# Tuning a minibinder against an Exiguobacterium acetyltransferase

A proline sits on a helix of our target, a GCN5-related N-acetyltransferase from Exiguobacterium, with the side chains of a binder helix gathered around it. The binder has 85 residues: two long helices, a loop and a short third helix. The structures and binding outcomes here all come from computation, and none has been measured.

Target: MEIRIIQAPEVISLRHEVLRPNQPIEMCTYPDDQREGTFHLGGIKDGHIVAVGTFIQRSHETYPELTYQLRGMATSPAVRGEGYGKALLEEARNRLKAQGADGWWCNARLVAVPFYERLGLTVASESFEIEGIGPHHIMVDRF

Starting binder: SDEEIRYILEYLVYRATQLSFQLARMRRRRRRGEVEDEEEDEEEYARVKRRAKRVERLFLRLARRLPGDDYYVAADDDPEELRRQ

Predicted complex (target, then binder):
């Protein structure tokens, strides 16, 4: 299973298909995709990107020791259950540990909370709503 | 069966999302001054919020019974960025 650094334009298609299918593709480009310190990971199967995740160097206000935010985490339905999401986040964890980071945080959609919990992230907030999307929790991975 | 549980989970996520949109609509009406009875509106908001929390708790309880990472993972979202868009 191959996980590698990919470029910002390469994350857009899967973000659109999986995360924002009913929005214009322009809504799938995030302001911080080109921010200094940001990196993107892709899971590769048969030469195709089937999983993506973006790690933005940004501290959480409440958890300032967590210096990276995960955004745009998506896995193609075609590879559901094949472990690409797990492998992507494990690679990210290894890279961030090697850099001396203490962990990362994300605003997890409700549907994804069980997946993140099984990977060792913990819920760090009560449920909150993101208007237009639905219920979320802050989830954290501390090294 | 796992397939039946997965079907129920999809419905619960849909329901949680509907309740989230209802809460957002109620908050928008408050901000616009469109609420006639503020006490009644606060009671209704609390009732909907409790129902949403109950749906979420049921979702998590059932989802923990399934094998991990057999299903789709979702993006993190930024409320400030989405509000501007």
């Amino acid at each position: 299973m191959e996980i590698r650094i990919i470029q910002a334009p390469e994350v857009i298609s899967l973000r659109h298909e999986v995360l924002r299918p009913n929005q214009p593709i322009e809504m799938c480009t995030y302001p911080d995709d080109q921010r200094e310190g940001t990196f993107h990971l892709g899971g590769i199967k048969d030469g195709h990107i089937v999983a993506v995740g973006t790690f933005i160097q940004r501290s959480h206000e409440t958890y300032p020791e967590l210096t990276y935010q995960l955004r745009g985490m998506a896995t193609s339905p075609a590879v559901r259950g094949e472990g690409y999401g797990k492998a992507l986040l494990e690679e990210a964890r290894n890279r961030l540990k090697a850099q001396g980071a203490d962990g990362w945080w994300c605003n997890a959609r409700l549907v994804a909370v069980p997946f993140y919990e099984r990977l060792g992230l913990t819920v760090a907030s009560e449920s909150f709503e993101i208007e237009g999307i639905g219920p979320h929790h802050i989830m954290v991975d501390r090294f | 069966s796992d397939e039946e549980i997965r079907y129920i989970l999809e419905y619960l996520v849909y329901r949680a999302t509907q309740l989230s949109f209802q809460l957002a609509r109620m908050r928008r009406r408050r901000r616009r001054g469109e609420v006639e009875d503020e006490e009644e509106d606060e009671e209704e908001y609390a009732r909907v919020k409790r129902r949403a929390k109950r749906v979420e708790r049921l979702f998590l309880r059932l989802a923990r019974r399934l094998p991990g990472d057999d299903y789709y993972v979702a993006a993190d979202d930024d409320p400030e960025e989405l509000r501007r868009q």

That proline is P114. Each design mutates the best binder so far, called the parent, and is compared with it.

1. The first design combines Y7A and D41E, in the long helices and clear of the target, with the loop mutations Y71F and V73F. Y71 hydrogen-bonds to target R118, while V73 only grazes the surface. Next to the parent, the variant is predicted to bind equally well. F73 settles against target T75, G85 and F115, but F71 lacks the hydrogen-bonding hydroxyl, so gain and loss may cancel. The parent stays.

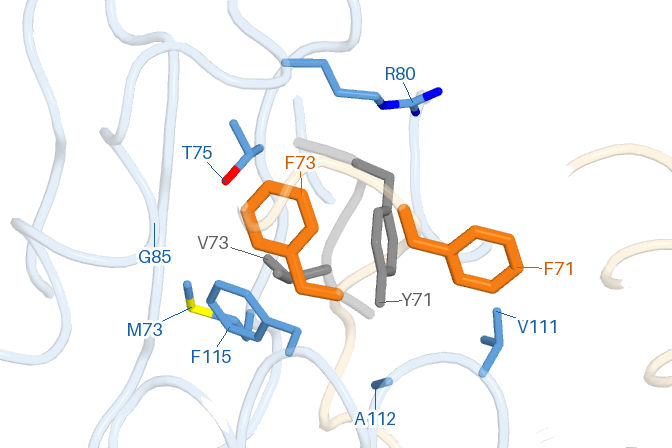
V73F and Y71F near target T75, G85, V111 and F115, with old side chains gray, new ones orange and target residues blue. In every panel, a dashed line is a polar contact in that particular model; some don't hold up in repeat predictions, and the text doesn't count them.

2. K53R changes a helix 2 lysine that brushes target E126. Against the parent, it wins on predicted affinity. R53 forms a salt bridge with target E129 and hydrogen-bonds to the backbone of S127. Arginine's longer reach and extra hydrogen-bond donors probably suit this acidic strand. This becomes the parent.

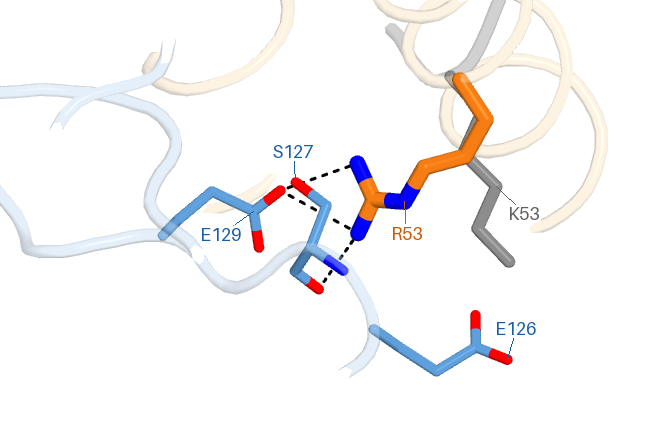
K53R beside target E126, S127 and E129.

3. T17Y in helix 1 and A63F in helix 2 join G68D and A75I in the loop. A63 rests on target P114 and A75 on L19, while T17 and G68 make only glancing contact. The binder ends up binding far worse in the model. Y17 reaches target G134 and I75 reaches R109, but binder F59 leaves P114 and R53 loses its salt bridge. Added bulk may unseat the helices, though no single mutation can be blamed.

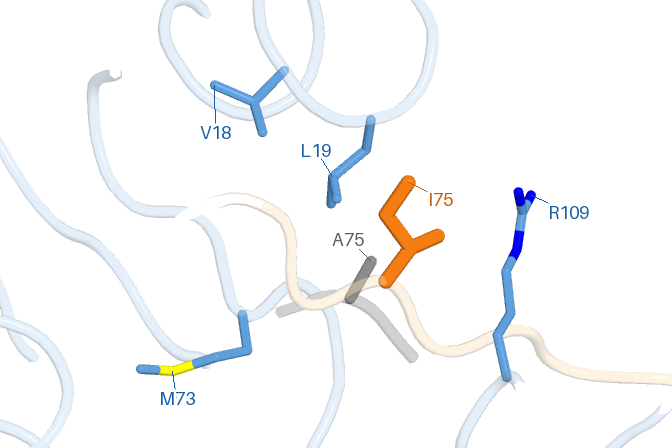
A75I among target V18, L19, M73 and R109.

4. A63W alone replaces the alanine on target P114. Next to the parent, it is expected to bind worse. W63 touches the proline and hydrogen-bonds to the backbone of target V111, yet binder F59 again loses P114. Both aromatics tried at 63 seem to crowd out this neighbor.

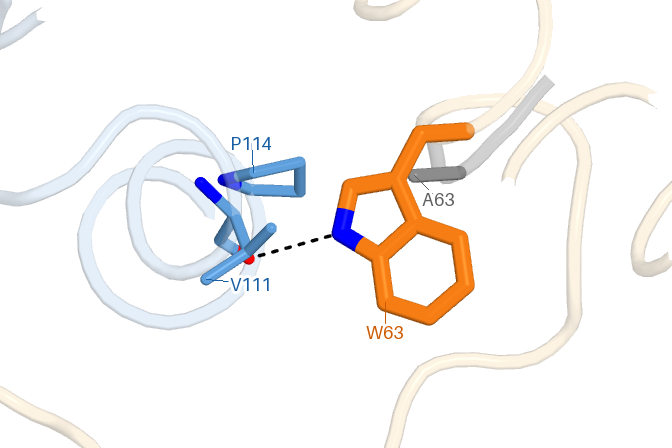
A63W against target V111 and P114.

5. This design carries L23E and R28Y in helix 1, F59Y in helix 2 and D70N in the loop. L23 skims target E129, R28 pairs with E131, F59 lies on L110, V111 and P114, and D70 touches T75. The variant loses on computed affinity. Y59 keeps its packing and adds a hydrogen bond, but Y28 gives up the salt bridge. Removing a positive charge and adding a negative one near the acidic strand is a plausible cause.

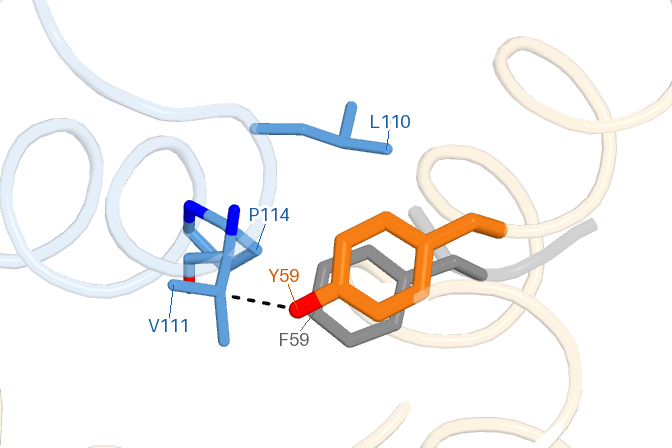
F59Y over target L110, V111 and P114.

6. G68I and A74F alter loop residues with little contact. In helix 3, P79T replaces a proline on target I130, and R84W an arginine with no stable partner. Predicted binding ends up about as before. I68 finds target P114, F74 finds V111 and T79 moves to R71, while binder D77 loses its hydrogen bonds to N107 and H136. New packing may offset the lost polar contacts. Nothing carries forward.

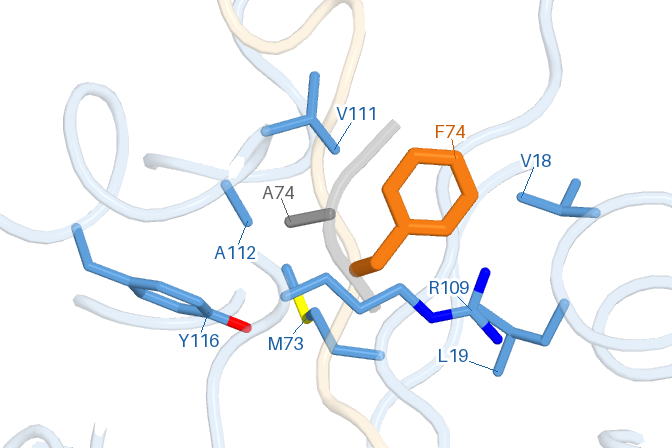
A74F near target L19, M73, V111 and A112.

7. R64E in helix 2 comes with L66I, D69E and Y71D in the loop. R64 pairs with target E117, the L66 backbone bonds to R118, and D69 and Y71 touch G81 and R80, respectively. The model has the variant binding as well as the parent, which stays. The E117 and R118 bonds disappear, but D71 hydrogen-bonds to the backbone of target Y84 and G85, perhaps compensating.

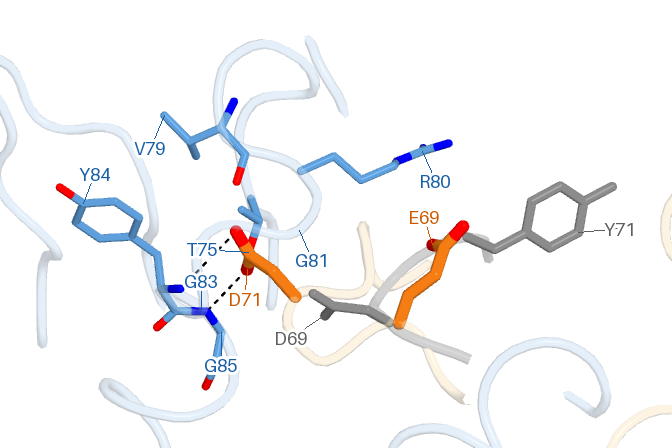
Y71D and D69E near target R80, G81, Y84 and G85, with the old binder overlaid on the new pose.

8. D69S shortens the loop aspartate that touches target G81. Against the parent, it ties on predicted affinity and is not kept. S69 makes only faint contacts, so the aspartate probably contributes little.

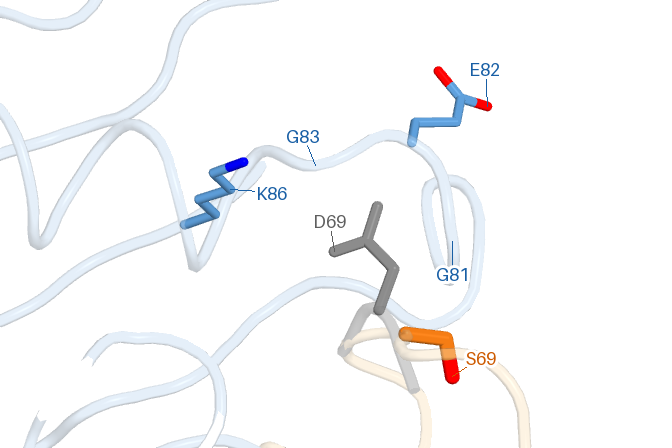
D69S beside target G81, E82 and G83.

9. E56Q neutralizes a helix 2 glutamate that lies against target L110 and P135, hydrogen-bonds to S127 and sits near the like-charged E129. The binder is predicted to end up binding worse. Q56 keeps the packing and the hydrogen bond, and removing a repulsion might have been expected to help. The contacts do not explain the loss.

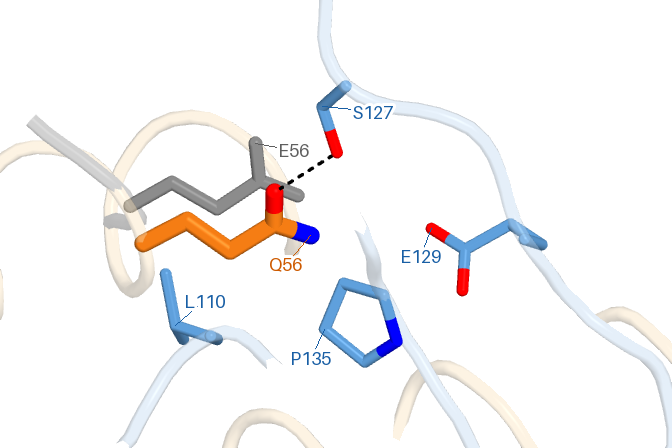
E56Q among target L110, S127, E129 and P135.

10. Y72K replaces a loop tyrosine resting on target V111. Next to the parent, modelled binding is equally good. K72 merely grazes target A112, suggesting that the ring's contact is dispensable. The parent stays.

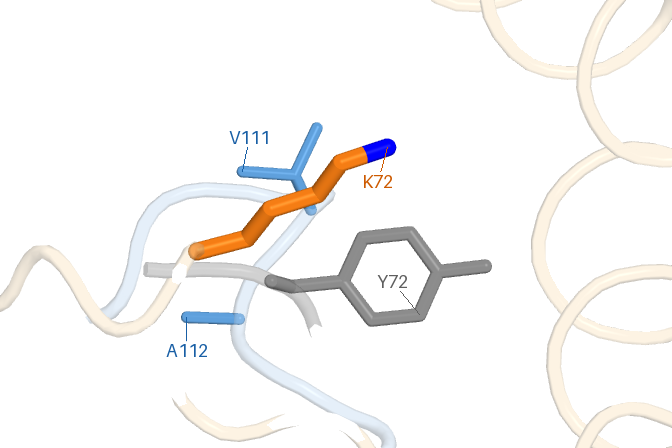
Y72K near target V111 and A112.

11. D76N changes a loop aspartate that touches target R71, C106 and N107 and hydrogen-bonds to the R71 backbone. It ties on computed affinity and is set aside. N76 bonds instead to the backbone of target G72 and M73, so polarity may matter more here than charge.

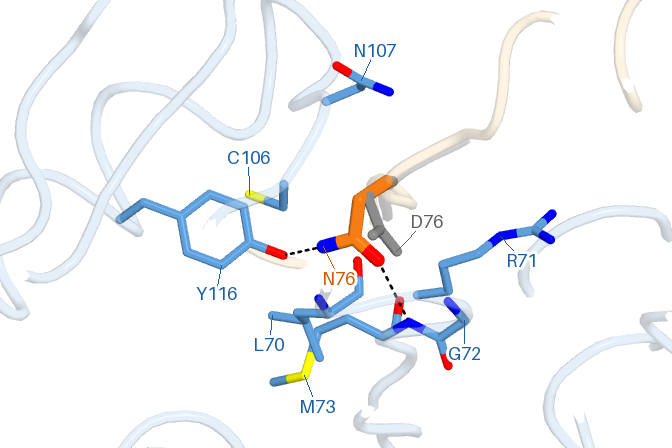
D76N beside target R71, G72, M73 and N107.

12. F21L in helix 1 joins A74G in the loop and P79E and R84K in helix 3. F21 covers target G132 and I133, P79 touches I130, and the others contribute little contact. The binder ends up binding worse, by prediction. E79 keeps I130, but L21 hardly reaches G132. Losing the broad aromatic face is the likeliest cause, although it is not isolated.

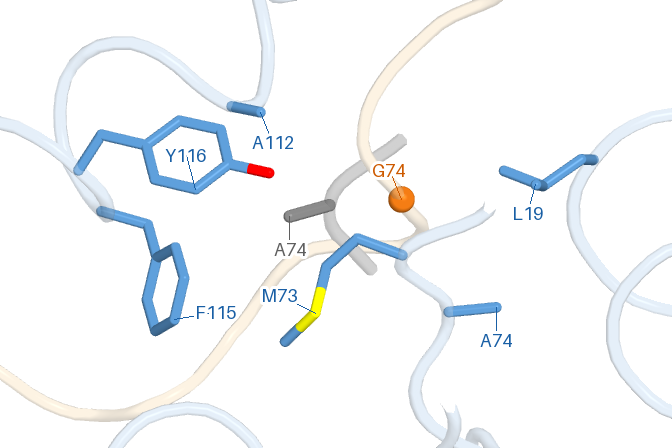
A74G near target L19, M73 and A112.

13. F21K, L60F, A75E and P79I span all three helices and the loop. F21 sits on target G132 and I133, L60 on L110, V113 and P114, A75 on L19, and P79 on I130. The variant is expected to bind worse than the parent. E75 gains a salt bridge and a backbone hydrogen bond with target R109, but K21 leaves its patch and F60 loses P114. The lost packing may outweigh the new bonds.

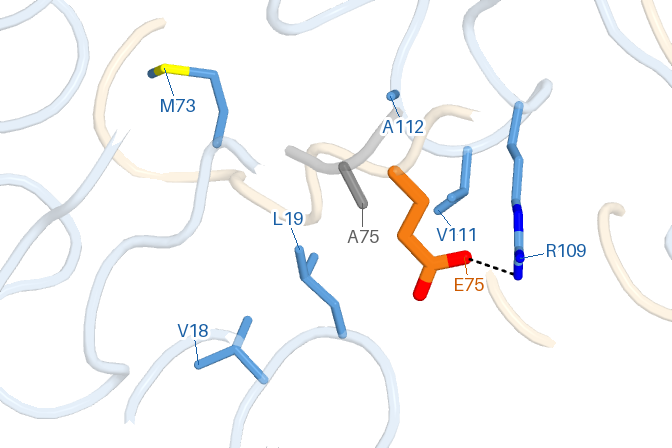
A75E near target L19, M73 and R109.

14. A16L, R27Y and R28Q in helix 1 accompany E81N in helix 3. A16 lightly touches target L110 and P135, while R27, R28 and E81 form salt bridges with E129, E131 and R71, respectively. Against the parent, the variant loses heavily on predicted affinity. The model cannot place it reliably, so new contacts are unknown. Stripping the complementary charges together may be responsible.

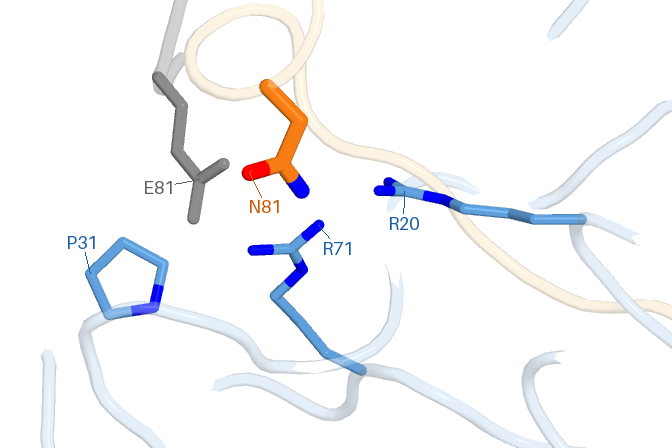
E81N near target R20, P31 and R71, with the variant overlaid on the earlier design's pose.

15. G68D, D70A and A75G in the loop come with L82R in helix 3. G68 brushes target R118, D70 touches T75, A75 touches L19, and L82 has no lasting contact in the parent. The binder ends up with better predicted binding. D68 forms a salt bridge with target R118, R82 lies on I133, and G75 hydrogen-bonds to R109, backbone to backbone. I75 and E75 made that bond too, and D68 appeared in design 3 without its bridge, so the credit stays with the combination. This becomes the parent.

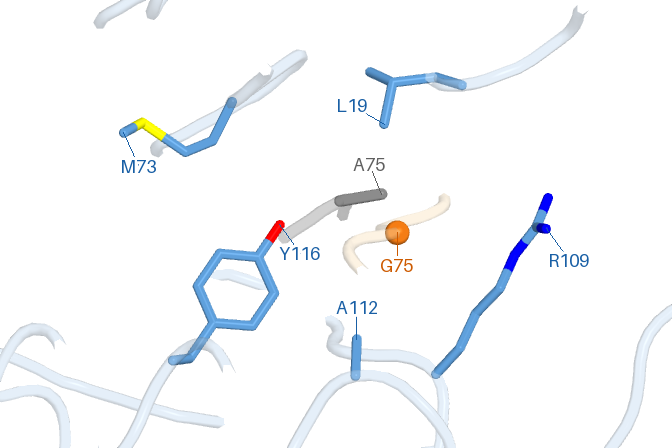
A75G near target L19, M73 and R109.

16. L66M, Y71L and D76V change the loop, and R82F changes helix 3. The L66 backbone bonds to target R118, Y71 now engages V111 and P114, D76 pairs with R71 and bonds to G72, and R82 rests on I133. Next to the parent, the variant is predicted to bind far worse, with no trustworthy placement. Valine cannot make the side-chain hydrogen bonds open to aspartate or asparagine, which may be part of the reason.

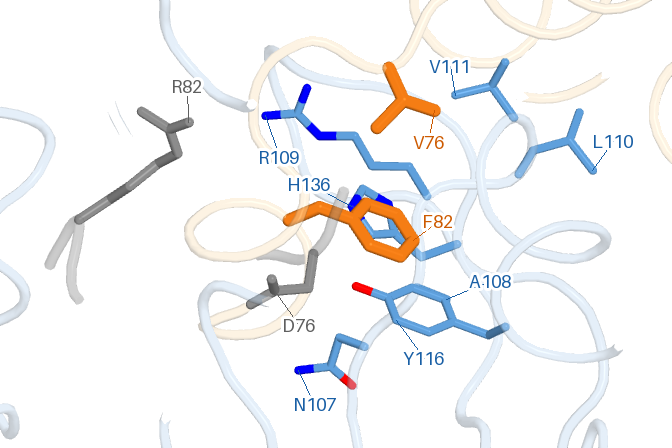
D76V and R82F near target N107, R109 and H136, with the variant overlaid on the earlier design's pose.

Design 15 is the best overall, carrying K53R, G68D, D70A, A75G and L82R. It is predicted to bind far better than the start, with a confidently modelled interface.

Final binder: SDEEIRYILEYLVYRATQLSFQLARMRRRRRRGEVEDEEEDEEEYARVKRRARRVERLFLRLARRLPDDAYYVAGDDDPEERRRQ

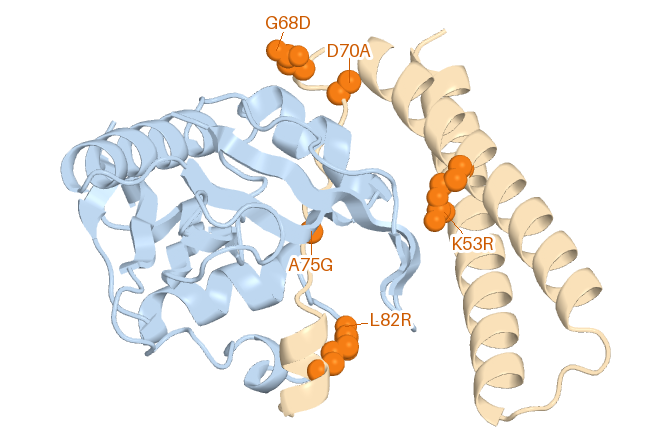
The final complex, with the target pale blue, the binder pale orange and side chains that differ from the start as orange spheres.

## What this target wants

The predictions favor a snug hydrophobic fit over target L110, V111 and P114, supplied by binder F59 and L60 beside a small A63. Binder F21 offers an aromatic face to target G132 and I133. Along the acidic strand they favor arginines, with binder R53 meeting target E129 and R28 meeting E131, although binder 56 prefers glutamate to glutamine.

The target's arginines take acidic partners. Binder D68 meets R118, D77 meets R109, and D76 and E81 meet R71, with asparagine also tolerated at 76. The best design has glycine at 75, while binder 69 and 72 accept the substitutions tried.

The clearest changes to avoid are a bulky aromatic at 63 and glutamine at 56. Replacing F21, removing the helix 1 arginines, enlarging 75 and making 76 hydrophobic also accompany weaker predicted binding, though only in combination with other mutations.